Q: How does a nanobody grip a site where greasy side chains lie among lysines, arginine and glutamate?

A: It has to cover the nonpolar patches without stranding charged or polar groups away from water. The site here is a strand and neighbouring helices of a bacterial addiction module toxin of the RelE/StbE family. All structures and binding changes discussed are computational predictions, not observations.

Q: These are the sequences, each numbered sequentially, with no antibody scheme.

Target: MLKPIHLRLFEKEVVKAKKRGKDIEKLKEVMKLLTLDGPLPPKNRNHKLKGDYVGYWECHIEPDWLLVYKKTETEIIFARTGSHSDLF

Starting nanobody: QVQLVESGGGLVQAGDSLRLSCAASGRSSSDYSMGWFRQALGKEREFVAVIAFSGLFSYYTDSVKGRFTISRDNAKNTVYLQMNSLKPEDTAVYYCARITDDYFPARFDASEYAYWGQGTQVTVSS

Computed backbone of the complex, before any changes:
């Protein structure tokens, strides 16, 4: 079980997503799976990021709702969440 | 300067409930994660629970999971710890704390917290 870490920018972006009407329980479900270091279902389209985000992963909570994270052997760092245009 | 004041401790019997409160003053604590730690006699201070500043995420040490609930009311600048089904091993001084730096990743170690309350004693008799 990985130690969950929330960056401050991630927390602010969660508040923004909630204000926009997003269902935060969907996000929590994916975060729980990642914290348990289990595989994500194919629908989350989990993949590595490149360029400036090398070392980070991205998955989809919804088609245009992304979660950016990084794993170490002991920790999972939740770095960003939001729409593709807001993040990239 | 941030000051944290715990209240709600006391002597109760096993199976009872208590609700601890942590009132914050000074700089707003609504922008910071807040936690509860406890220290039993002769032991080191241990993590109990933490709540993110959004109020949307909380984490608990395993021994209290399902029995304790952390919550916050940002309008009152207050964090709560609802402790149900109390056991003698829950006996400790309970401390409220606020994280040192919102940029640091870890929130479960006491070293991550800069501001501490005075503590409130919780004693659970069998």
């Amino acid at each position: 079980m990985l130690k969950p870490i929330h960056l401050r920018l991630f927390e602010k972006e969660v508040v923004k997503a909630k204000k926009r009407g997003k269902d935060i329980e969907k996000l929590k479900e994916v975060m729980k799976l990642l914290t348990l270091d289990g595989p994500l279902p194919p629908k989350n389209r989990n993949h590595k990021l490149k360029g400036d985000y090398v070392g980070y992963w991205e998955c989809h909570i919804e088609p245009d709702w992304l979660l950016v994270y990084k794993k170490t052997e002991t920790e999972i760092i939740f770095a960003r969440t939001g729409s593709h245009s807001d993040l990239f | 300067q941030v000051q944290l004041v715990e209240s709600g401790g006391g002597l109760v019997q096993a199976g009872d409930s208590l609700r601890l409160s942590c009132a914050a003053s000074g700089r707003s604590s609504s922008d910071y994660s807040m936690g509860w730690f406890r220290q039993a006699l002769g032991k080191e201070r241990e993590f109990v629970a933490v709540i993110a500043f959004s109020g949307l995420f909380s984490y608990y040490t395993d021994s209290v999971k399902g029995r304790f609930t952390i919550s916050r009311d940002n309008a009152k600048n207050t964090v709560y710890l609802q402790m149900n089904s109390l056991k003698p091993e829950d006996t400790a001084v309970y401390y409220c704390a606020r994280i040192t730096d919102d940029y640091f990743p870890a929130r479960f170690d006491a070293s991550e917290y800069a501001y501490w309350g005075q503590g409130t004693q919780v004693t659970v008799s069998s």

Where do they meet?

A: The nanobody's CDR2 lies mainly against the target helices, CDR3 follows the strand around target I5, and CDR1 reaches target R8. Each round changes the nanobody and is compared with the baseline, the best design so far.

Q: The first change is R107K in CDR3, where arginine only grazes target I5. What happens?

A: The variant is predicted to bind about as well, so the baseline stays. Lysine makes no lasting contact. Binder Y103 and F104 gain contacts along the strand while F108 loses target K3, shifts that may offset each other.

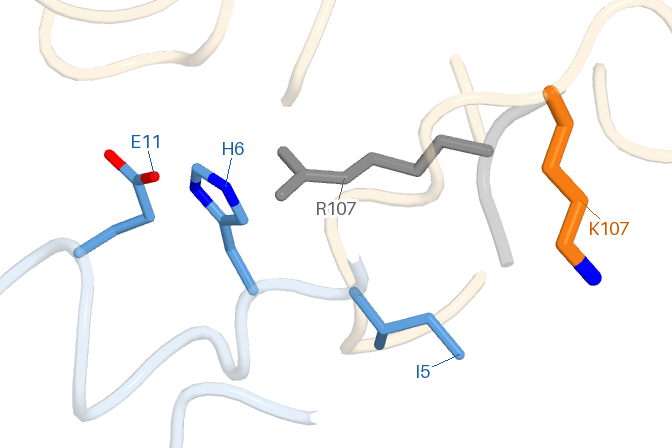
R107K near target I5, H6 and E11, with the old side chain gray, the new one orange and target residues blue. Dashes in these pictures mark polar contacts in a single prediction; a bond that most other predictions lack is treated as absent in the text.

Q: What about F57M with D102Y? In CDR2, F57 nestles among target H6, F10, E11, V14, K28 and M31; in CDR3, D102 brushes target R8.

A: The pair is predicted to bind worse, and no reliable pose emerges. Flexible methionine may fill that pocket less well than a flat ring, but the tyrosine could also be responsible.

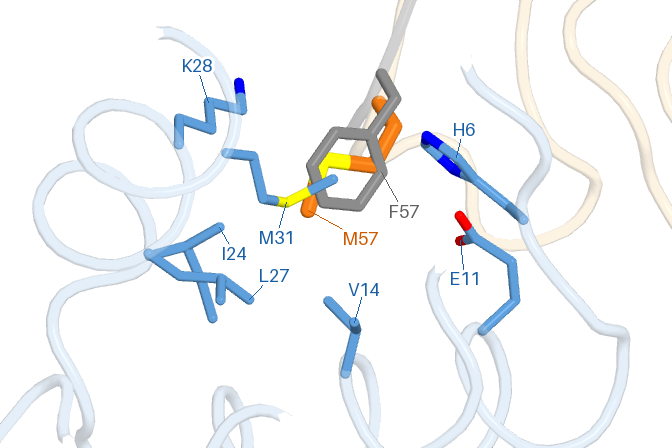
F57M among target H6, V14, K28 and M31.

Q: And A106L, at a CDR3 alanine with no consistent target contact?

A: This is expected to enhance affinity, and it becomes the baseline. Leucine rests against target H6, while binder Y103 picks up target L7 and P105 reaches target R8. The longer side chain probably covers surface that alanine cannot reach.

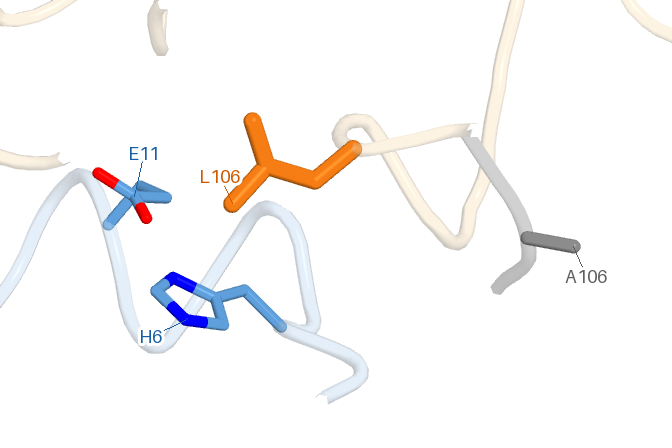
A106L beside target H6 and E11, with the old binder overlaid on the new pose.

Q: F104 in CDR3 lies against target I5 and L7. How does F104I fare?

A: Predicted binding is essentially unchanged, and phenylalanine stays. Isoleucine keeps I5 but loses L7, suggesting that a smaller nonpolar group suffices.

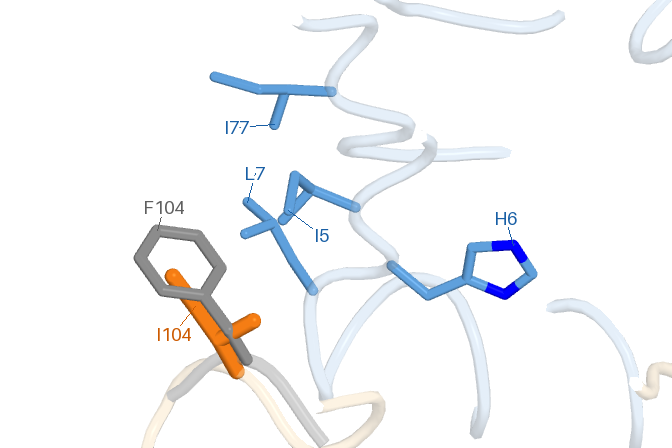
F104I near target I5 and L7.

Q: Suppose P105F and D109T come together in CDR3. The proline contacts target L7 and R8, and the aspartate skims target K3.

A: The variant is expected to be an equally strong binder and is not kept. F105 forms a backbone hydrogen bond with target H6 and leans on R8 and E11. T109 makes no stable contact, and binder F53 loses target R8, so gains and losses may cancel.

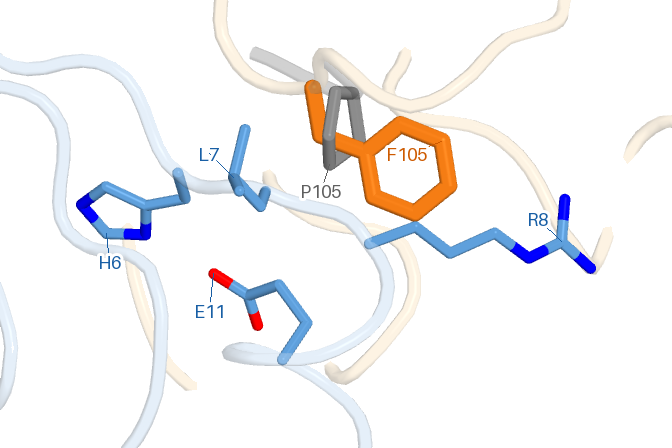
P105F alongside target H6, L7, R8 and E11.

Q: What of L56G with F57Y in CDR2? L56 touches target K18 and hydrogen-bonds to K28 through its backbone, while F57 occupies the pocket by target F10 and M31.

A: Together they are expected to reduce affinity sharply, and the pose is uncertain. Glycine removes a side chain and loosens the loop, while tyrosine brings a hydroxyl to a largely nonpolar pocket. This round cannot separate the two.

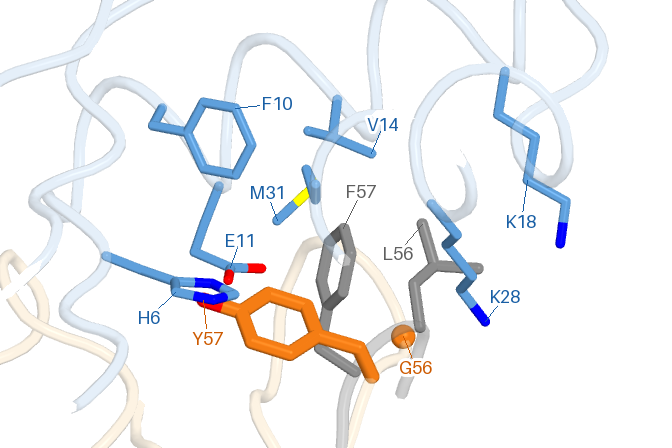
F57Y and L56G superposed on the earlier pose, near target F10, V14, K18 and M31.

Q: S54 in CDR2 hydrogen-bonds to target E11. What does S54L do?

A: It is predicted to bind far worse, with no trustworthy pose. Leucine's side chain cannot hydrogen-bond, and it plausibly crowds the glutamate and screens it from water.

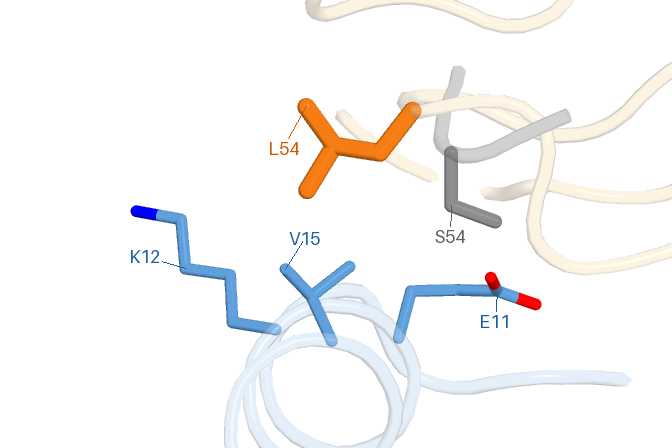
S54L superposed on the earlier pose, near target E11, K12 and V15.

Q: And F57Y alone, at the ring that contacts target H6, F10, E11, V14, K28 and M31?

A: This is expected to be a much weaker binder, again without a dependable pose. The only addition is a hydroxyl, which suggests that the pocket lacks either room or a polar partner for it.

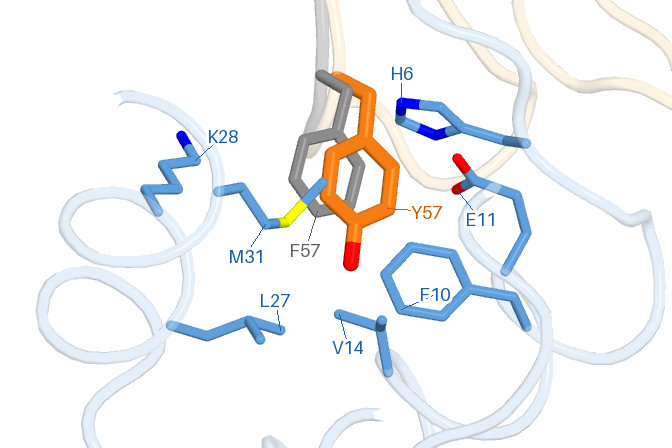
F57Y superposed on the earlier pose, among target F10, V14, L27 and M31.

Q: F104Y makes the same addition to the ring lying on target I5 and L7. What is the result?

A: The variant is predicted to bind much like the baseline, which stands. Tyrosine keeps both contacts, so its hydroxyl can presumably stay in water.

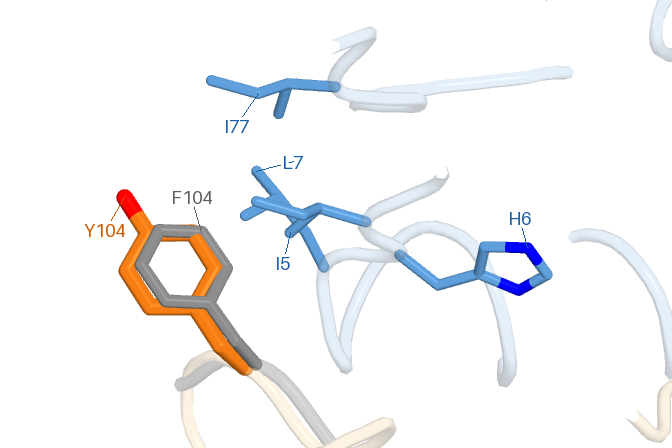
F104Y next to target I5 and L7.

Q: How about P105G, removing the proline that sits on target L7 and R8?

A: It is predicted to bind far better and becomes the baseline. G105 and L106 both form backbone hydrogen bonds with target H6. Binder Y32 gains target R8, F53 trades R8 for V15, and F57 loses target E11.

Proline lacks a backbone NH and restricts the chain, so removing it probably lets CDR3 pair with the target strand. F105 also bonded to H6, with no net gain alongside D109T, so glycine's smallness or flexibility may matter too.

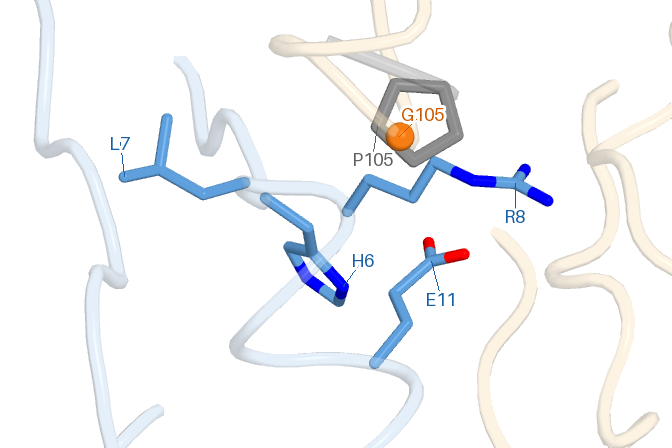
P105G beside target H6, L7 and R8.

Q: F108 in CDR3 covers target K3 and P4. What follows from F108S?

A: A large drop in affinity is expected. Serine holds no contact, binder Y59 loses its grip on target H6, and F53 leaves target V15, although Y32 gains a hydrogen bond to target R8. The ring may help seat neighbouring parts of the interface.

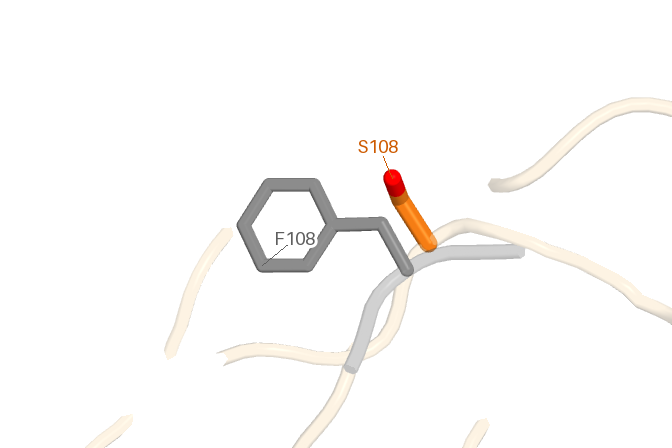
F108S, with the old binder overlaid on the new pose and no target residue close enough to draw.

Q: And F108G, at that same ring on target K3 and P4?

A: This is predicted to bind worse. Glycine has no lasting contact and CDR3 rearranges: F104 gains a backbone bond to target H6, but Y103 loses its own to target R8. Both replacements point to a need for bulk, though the contacts do not clearly explain why serine costs more.

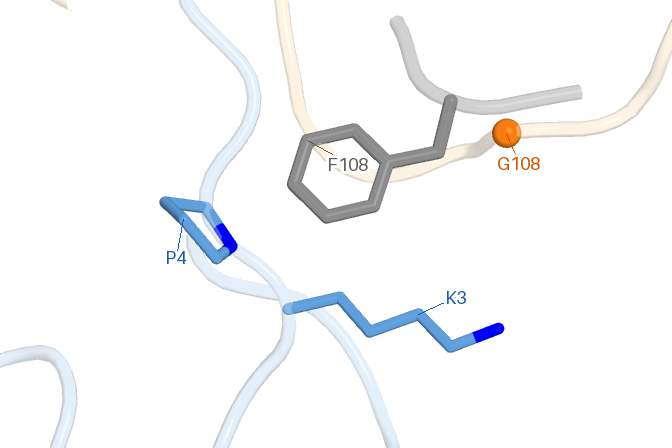
F108G near target K3 and P4.

Q: Consider L56E with L106V. L56 meets target K18 and bonds to K28 by its backbone; L106 packs against target H6 and shares a backbone bond with it.

A: Affinity is expected to stay about level, so neither is kept. E56 retains the backbone bond, touches target V14 and I24, and forms salt bridges with K18 and K28, but lies near target E25. V106 preserves the H6 contacts. Repulsion and the cost of shedding water may offset the salt bridges.

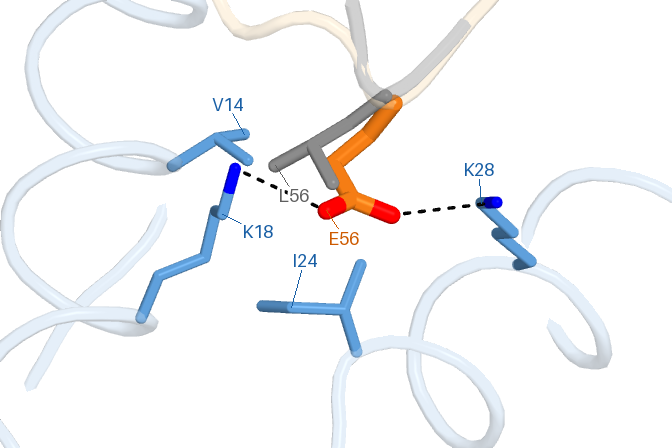
L56E among target V14, K18, I24 and K28.

Q: What about L56I with F104D? The leucine contacts target K18 and K28, and the phenylalanine covers target I5 and L7.

A: The combination is expected to be a weaker binder. I56 keeps the backbone bond but shifts from target K18 to V14. D104 sits by target L7 and R8, while binder Y103 loses both. A charge on this nonpolar patch is a plausible cause, though neither change is isolated.

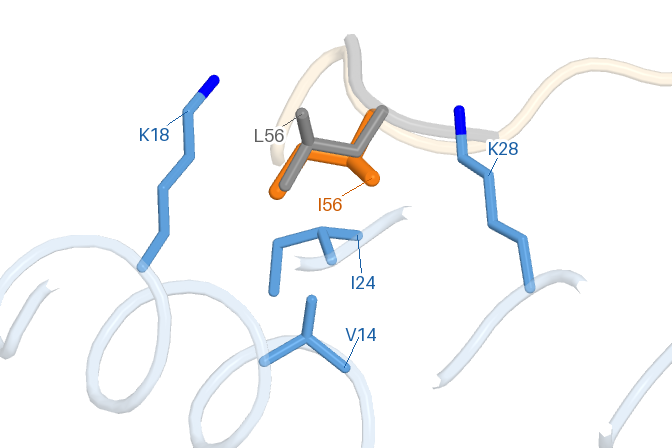
L56I near target V14, K18 and K28.

Q: Y103 in CDR3 rests on target L7 and has a backbone bond with R8. How does Y103F compare?

A: It is predicted to bind about equally, and the baseline holds. Both contacts survive, so the hydroxyl appears dispensable.

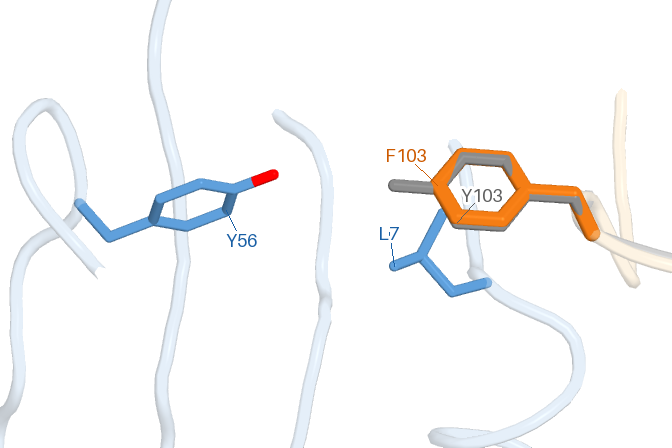
Y103F near target L7 and Y56.

Q: And D109W, where the aspartate only just reaches target K3?

A: That is expected to reduce affinity. Tryptophan merely grazes target K3 and E75. Since threonine was tolerated in a paired change, bulk with little to pack against is a likelier cause than the lost charge.

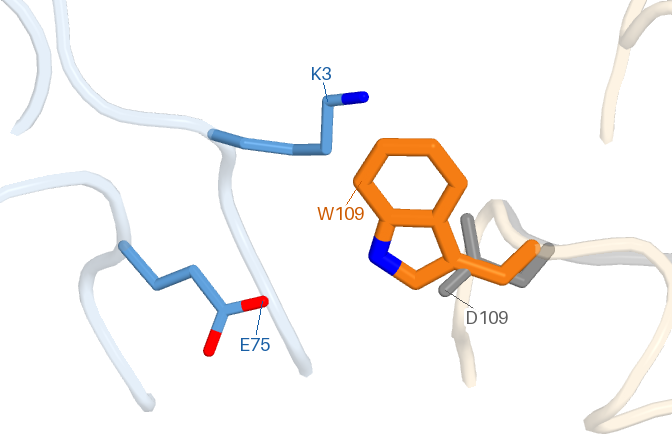
D109W near target K3 and E75.

Q: Take F53L with F57Y in CDR2. F53 lies across target E11, K12 and V15, and F57 contacts target H6, F10, V14, K28 and M31.

A: The variant is predicted to bind much worse. L53 touches E11 and bonds to it through the backbone, but loses K12 and V15; Y57 loses F10. F57Y alone was already very costly, so the leucine's share is unclear.

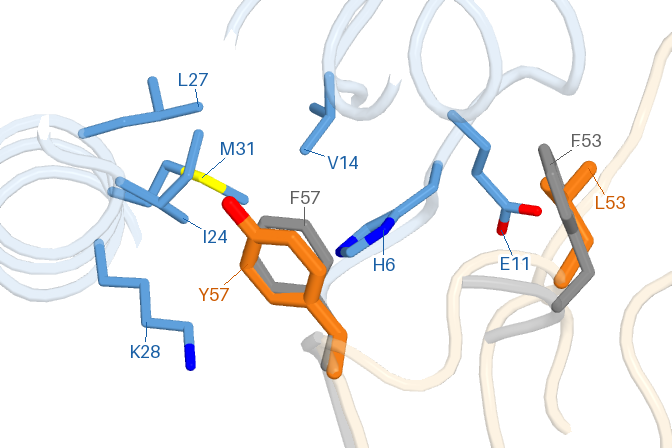
F57Y and F53L near target E11, V14, K28 and M31.

Q: What happens with A52S and Y103E? A52 in CDR2 brushes target E11, while Y103 has its packing on target L7 and its backbone bond with R8.

A: This is expected to be a stronger binder, and both changes enter the baseline. S52 still only brushes E11, and E103 keeps the backbone bond while giving up L7. The contacts do not explain the gain. Glutamate may suit the positively charged surroundings, but neither change can claim the credit alone.

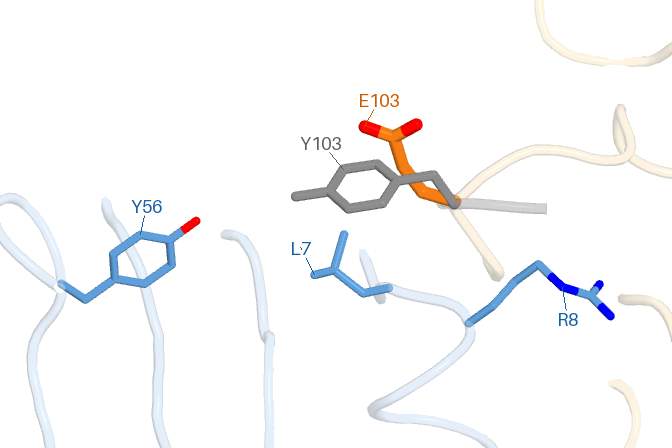
Y103E near target L7, R8 and Y56.

Q: And F53E, replacing the ring spread over target E11, K12 and V15?

A: It is predicted to bind worse and is not kept. E53 loses that packing and sits close to target E11, where like charges probably repel. Binder Y32 and E103 also lose target R8, and F104 moves from target I5 toward R8 and E11.

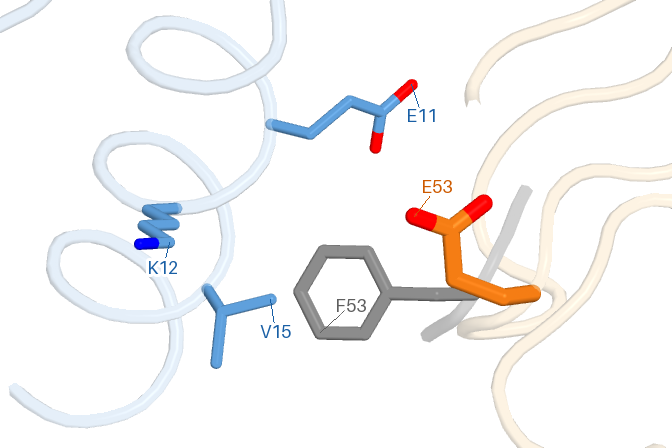
F53E near target E11, K12 and V15.

Q: Which design is best overall?

A: The one carrying A52S, Y103E, P105G and A106L. It is predicted to bind far better than the start, and its interface is modelled with confidence.

Final nanobody: QVQLVESGGGLVQAGDSLRLSCAASGRSSSDYSMGWFRQALGKEREFVAVISFSGLFSYYTDSVKGRFTISRDNAKNTVYLQMNSLKPEDTAVYYCARITDDEFGLRFDASEYAYWGQGTQVTVSS

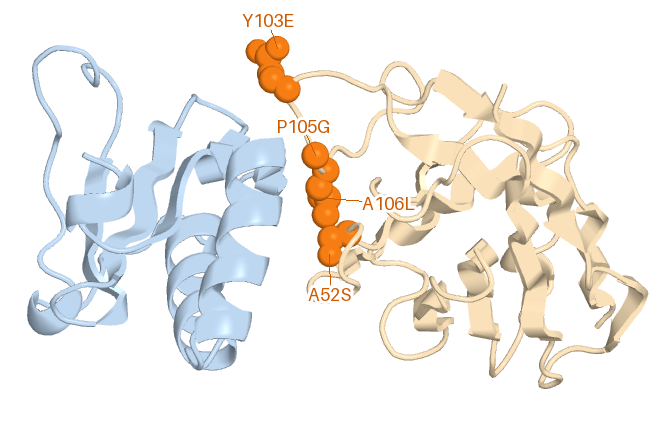
The whole final complex, with the target pale blue, the binder pale orange and side chains that differ from the start as orange spheres.

Q: What does this target want from a binder?

A: On the helices, the predictions favor binder F57 in the pocket by target F10, V14 and M31, F53 across target E11, K12 and V15, and a small polar residue at binder position 54. Along the strand, they favor a CDR3 whose backbone pairs with target H6 and R8, with glycine at 105 and a branched nonpolar side chain at 106. Binder 104 suits a hydrophobic group over target I5, F108 covers target K3 and P4, and Y59 holds target H6. Binder S52 and E103 are favored as a pair.

The predictions argue against a hydroxyl on the ring at binder 57, leucine at 54, negative charge at 53, proline at 105, small residues at 108 and tryptophan at 109.